The target is a DUF2007 domain-containing protein from Planococcaceae, or possibly one domain of it: MLFSKHKCLIYTAFGNEKYYRVVNKLIEYGVSYETVSISRPSLNVNFARNNTTQYDIYVKEEDKHKAQQVIHV

The starting binder is an antibody Fv: VH: QVQLVQSGAEVKKPGASVKVSCKASGYNFLDFNINWVRQAPGQGLEWIGWIDPKNGKTKYNEKFKGRVTMTRDTSISTAYMELSRLRSDDTAVYYCATLLFSGDIAEAYWGQGTLVTVSS VL: DIQMTQSPSSLSASVGDRVTITCKASQNIDDELAWFQQKPGKAPKALIYSASNLYSGVPSRFSGSGSGTDFTLTISSLQPEDFATYYCQQKDTSPKTFGQGTKLEIK

The site is mostly helical, with target residues between E17 and Y29 on one side and from E62 to V73 on the other. Numbering runs sequentially along each chain, without an antibody numbering scheme. All structures and outcomes here come from structure prediction, and none is measured. Each variant is built on the current lead, initially the starting Fv, and compared with it.

VH D31->Y replaces a CDR-H1 aspartate that hydrogen-bonds to target H65 and rests against it. Taken on its own, this replacement appears to favor predicted binding. The tyrosine gives up the hydrogen bond but stays against H65, suggesting that a broad ring suits the histidine better than a small carboxylate does. This variant becomes the current lead.

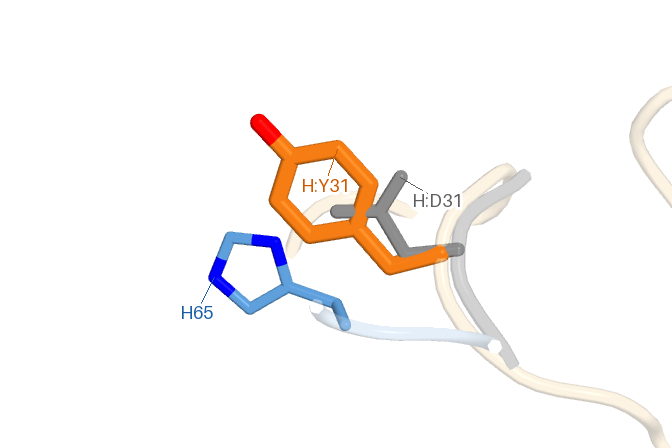
VH D31->Y is shown beside target H65, with the old side chain gray, the new one orange and target residues blue. These views use one predicted model apiece and draw its polar contacts as dashes; only those that persist from model to model count as bonds in the text.

VH D52->N alters a CDR-H2 residue that forms a salt bridge with target K66. For this variant, predicted binding deteriorates sharply. No reliable bound arrangement emerges, so there are no new contacts to inspect. Asparagine is nearly the same size as aspartate but neutral, which points to the charge facing K66 as important. D52 stays.

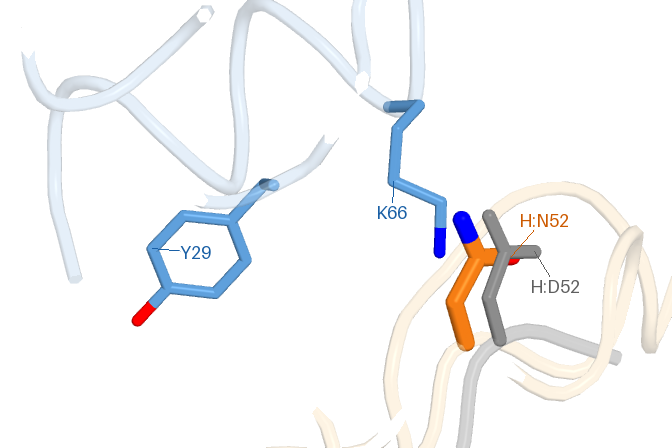
VH D52->N is shown with target Y29 and K66.

VL E32->Y replaces the CDR-L1 glutamate that pairs with target K25. The predicted call is enhanced binding. The tyrosine lies against both R21 and K25 of the target. VL D92 also gains a backbone hydrogen bond with K25, while VH N33 loses its hydrogen bond to target K66. Arginine and lysine have long hydrocarbon stems, and a ring covering both plausibly offers more than the single salt bridge did. VL Y32 joins VH Y31 in the current lead.

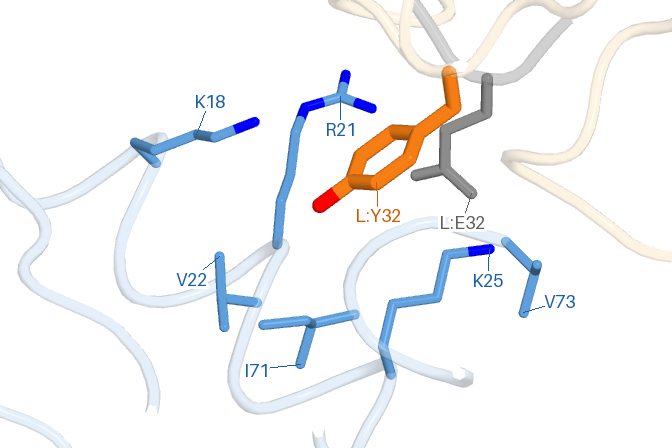
VL E32->Y is shown among target K18, R21, V22, K25, I71 and V73.

VL Y32->W enlarges the ring that sits on target R21 and K25. The variant shows poorer binding in the prediction. Tryptophan keeps K25 and reaches target I71, but no longer lies against R21. The bulkier ring may be unable to cover both basic side chains as tyrosine does. Y32 is retained.

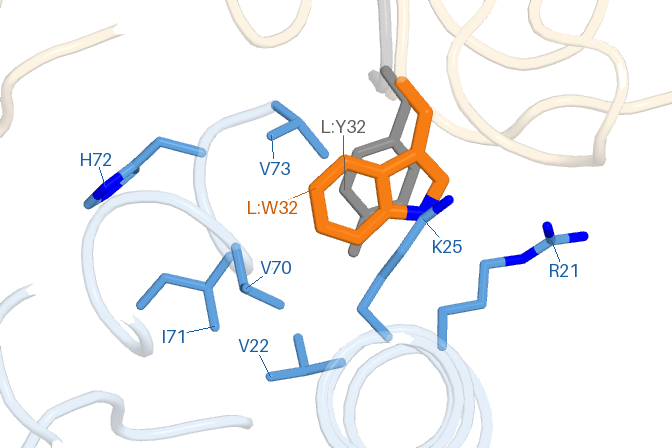
VL Y32->W is shown with target R21, K25 and V70 through V73.

VH D52->E + VL Y32->I changes both the salt-bridge partner of target K66 and the ring on target R21 and K25. The pair appears to impair predicted binding severely, and the Fv cannot be placed on the target with any certainty. Glutamate keeps the charge but may be too long, while isoleucine lacks a flat aromatic face. Either or both could be responsible, and neither is kept.

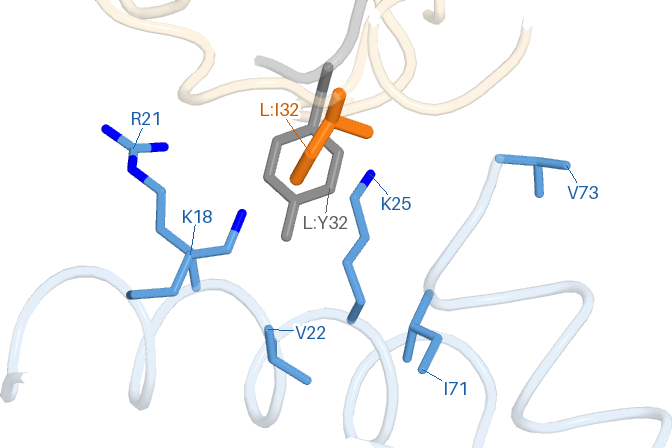
VL Y32->I is shown among target K18, R21, V22, K25, I71 and V73.

VH D52->W puts a large aromatic in place of the aspartate paired with target K66. Taken on its own, it appears to disfavor modelled binding. The tryptophan settles against target V31 and K66. VH N33 picks up contacts with target Y29 and K66, and VH K54 a salt bridge with target E62, while VH K57 loses its hydrogen bond to the target E28 backbone. The added surface may explain why the drop is milder than with asparagine, but it seems not to make up for the missing charge. The current lead keeps D52.

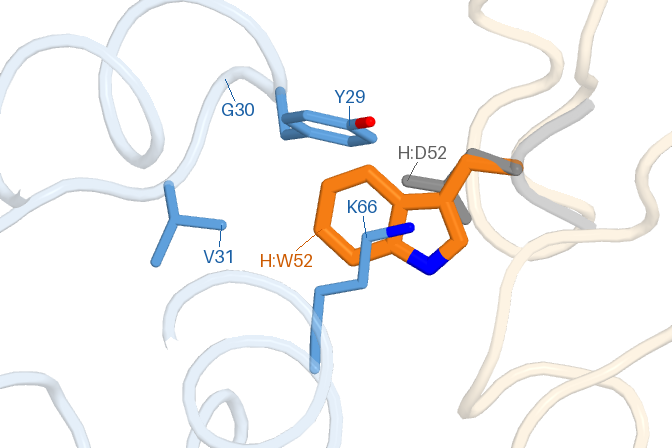
VH D52->W is shown with target Y29, G30, V31 and K66.

VL Y49->F removes the hydroxyl from a framework tyrosine lying against target H72. For this variant, predicted binding persists about unchanged. Phenylalanine makes the same contact, so the hydroxyl seems dispensable. A new hydrogen bond from VL N28 to target E17 brings no evident benefit, and Y49 stays.

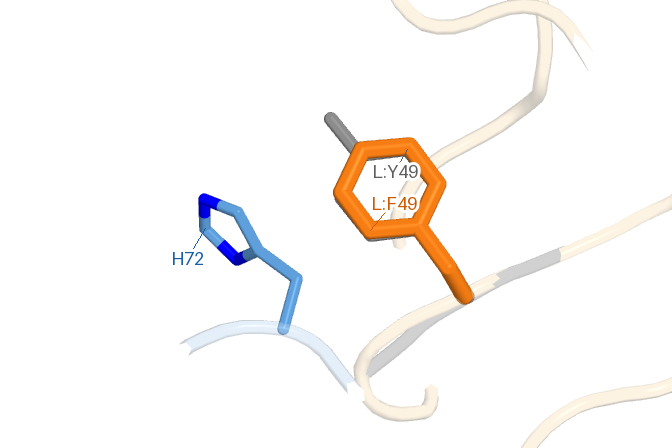
VL Y49->F is shown beside target H72.

VH Y31->Q exchanges the ring on target H65 for a flexible amide. The predicted call is reduced binding. Glutamine both touches H65 and hydrogen-bonds to it, and VH N33 regains its hydrogen bond to target K66. Aspartate also bonded to H65 and also trailed tyrosine, so aromatic contact appears to be worth more here than a polar bond. Y31 remains.

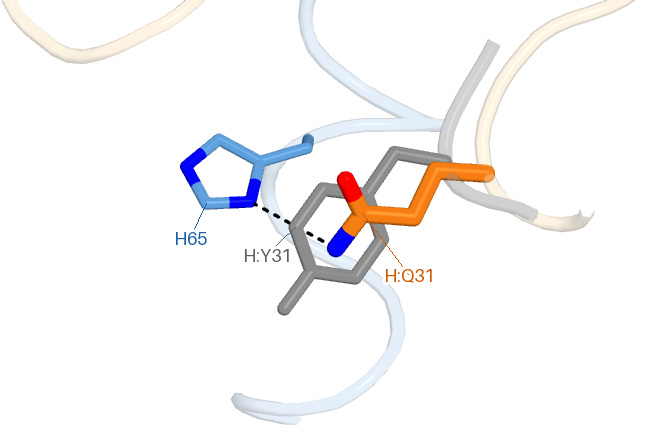
VH Y31->Q is shown beside target H65.

VL N28->K + VL Y32->W combines two CDR-L1 replacements, at an asparagine that only grazes target E17 and R21 and at the tyrosine covering target R21 and K25. The variant shows poorer predicted binding. The lysine merely brushes R21, and the tryptophan meets target K25, I71 and H72, again giving up R21. Hydrogen bonds from VH W50 to target Y29 and from VH K57 to the target E28 backbone disappear. Tryptophan alone was already unfavorable and could account for the result, leaving the lysine's effect unclear. Neither is carried forward.

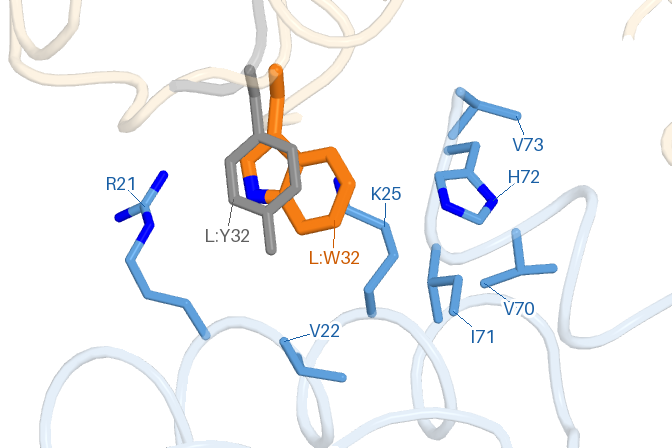
VL Y32->W is shown with target R21, K25 and V70 through V73.

VH Y31->F takes the hydroxyl off the tyrosine at target H65. It appears to have essentially no effect on predicted binding. Phenylalanine rests on H65 too, and VL S50 gains a hydrogen bond to the target H72 backbone. Together with the aspartate and glutamine results, this suggests the ring is the useful part. The current lead keeps Y31.

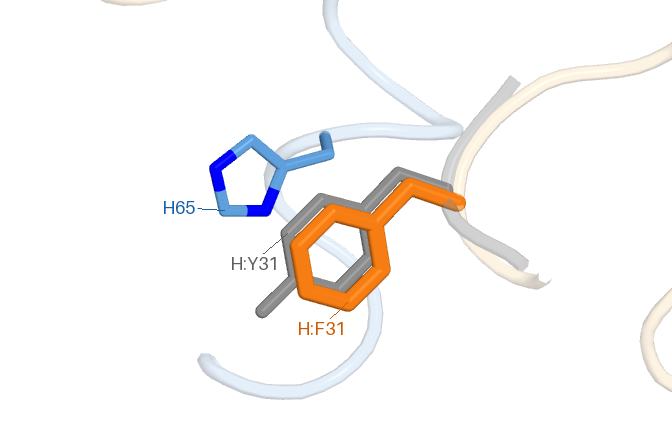
VH Y31->F is shown beside target H65.

VL S50->L enlarges a CDR-L2 serine that makes only slight contact with target H72 in the current lead. Taken on its own, it appears to be binding-neutral in the model. Leucine makes fuller contact with H72, while the VH W50 and VH K57 hydrogen bonds to target Y29 and E28 are lost. These changes may offset each other, or may simply matter little. S50 stays.

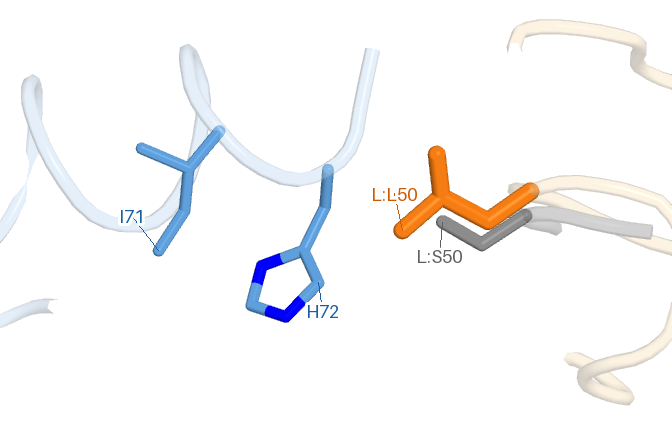
VL S50->L is shown with target I71 and H72.

VL I29->L reshapes a CDR-L1 side chain at the fringe of target R21. For this variant, predicted binding stays much the same. Leucine is just as marginal to R21, as might be expected from a conservative swap at the edge of the interface. It is not adopted.

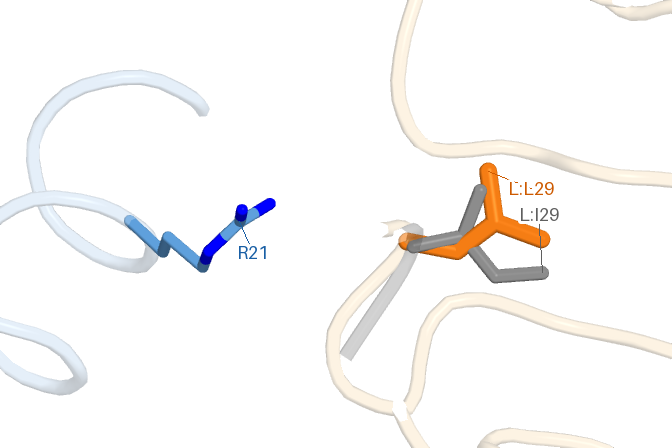
VL I29->L is shown near target R21.

VH D52->I + VH L99->F replaces the partner of target K66 and a CDR-H3 leucine whose backbone hydrogen-bonds to target Q69. The predicted call is greatly reduced binding, with no dependable model of the complex. Losing the D52 charge could be enough, given the asparagine result, so the phenylalanine cannot be judged separately. Both are dropped.

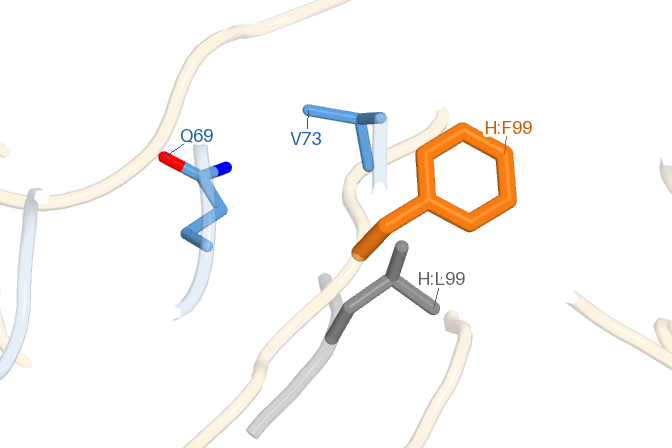
VH L99->F is shown with target Q69 and V73.

VH L99->I + VL I29->F changes the leucine bonded through its backbone to target Q69 and the isoleucine that skims target R21. The variant shows better predicted binding. VH I99 keeps the backbone bond and adds contact with target V73, whereas VL F29 has no consistent contact with the target. Elsewhere, VH K54 pairs with target E62, VL D31 pairs with target R21, and VH F101 gains target V73 while leaving Q69. The VH W50 and VH K57 hydrogen bonds are lost. Isoleucine may fit better around V73, and phenylalanine may adjust CDR-L1 from within, but neither can be credited alone. Both enter the current lead.

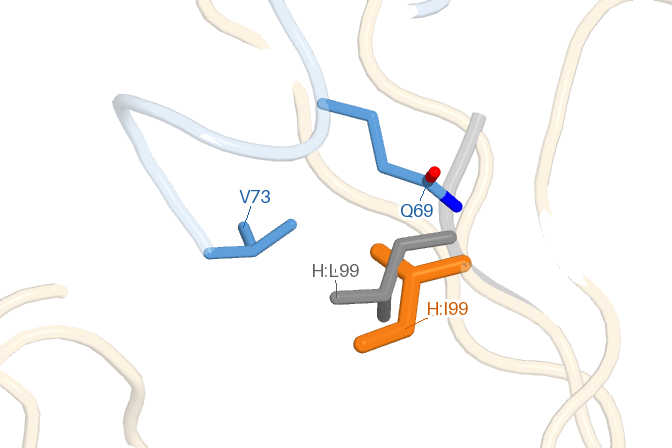
VH L99->I is shown with target Q69 and V73.

VH F101->Y adds a hydroxyl to the CDR-H3 ring that contacts target Q68, H72 and V73. It appears to leave predicted binding about the same. Tyrosine preserves those contacts and adds a hydrogen bond to H72, which may only repay the cost of taking the hydroxyl away from water. F101 stays.

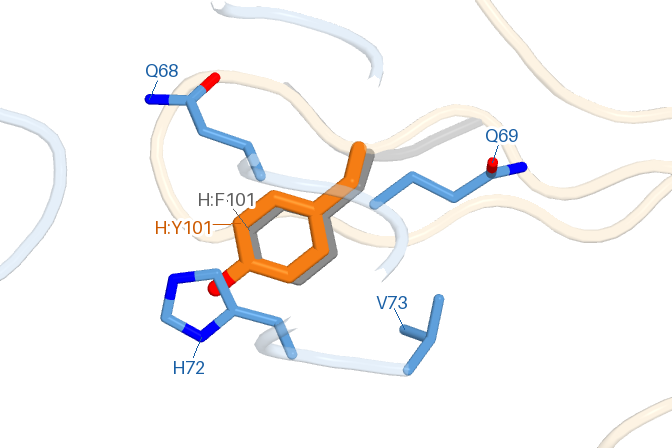
VH F101->Y is shown with target Q68, Q69, H72 and V73.

The best design overall carries VH D31->Y + VH L99->I + VL I29->F + VL E32->Y. Its interface is modelled with confidence, and it is predicted to bind far better than the starting Fv. Its sequence is: VH: QVQLVQSGAEVKKPGASVKVSCKASGYNFLYFNINWVRQAPGQGLEWIGWIDPKNGKTKYNEKFKGRVTMTRDTSISTAYMELSRLRSDDTAVYYCATILFSGDIAEAYWGQGTLVTVSS VL: DIQMTQSPSSLSASVGDRVTITCKASQNFDDYLAWFQQKPGKAPKALIYSASNLYSGVPSRFSGSGSGTDFTLTISSLQPEDFATYYCQQKDTSPKTFGQGTKLEIK

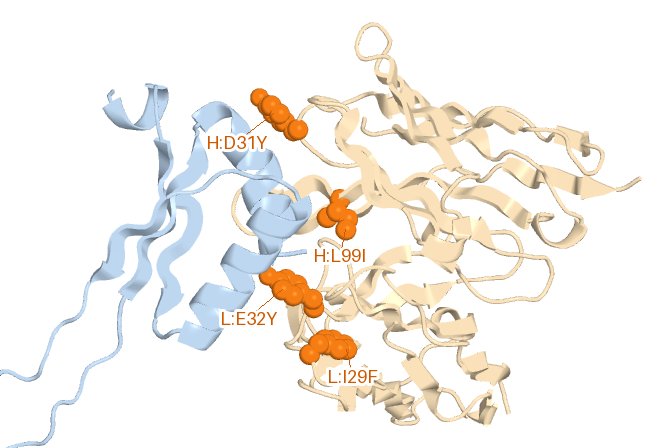
The whole final complex is shown with the target pale blue, the binder pale orange and the side chains that differ from the start as orange spheres.

Against this target, the predictions favor an aspartate at VH 52 facing target K66, with rings at VH 31 and VL 32. At VH 31, tyrosine or phenylalanine suits target H65. At VL 32, tyrosine is the best of those tried: in the final model it lies against target R21, K25 and I71 and hydrogen-bonds to R21 and to the R21 and I71 backbones. Around target Q69, H72 and V73, the favored design uses the backbone bond and nonpolar side chain of VH I99 and the ring of VH F101, though support for I99 comes only in combination with VL F29. Salt bridges from VH K54 to target E62 and D63, VL D30 and D31 to target R21, and VL K96 to target E28 surround these contacts, but their individual value is untested.

The predictions argue against removing the VH 52 charge, and even glutamate has no support, having appeared only in a strongly disfavored pair. They also disfavor aspartate or glutamine at VH 31 and glutamate or tryptophan at VL 32. Small adjustments around target H72, at VL 49, VL 50 and VH 101, make little predicted difference, so an extra hydrogen bond or contact there is not by itself a reason to keep a replacement.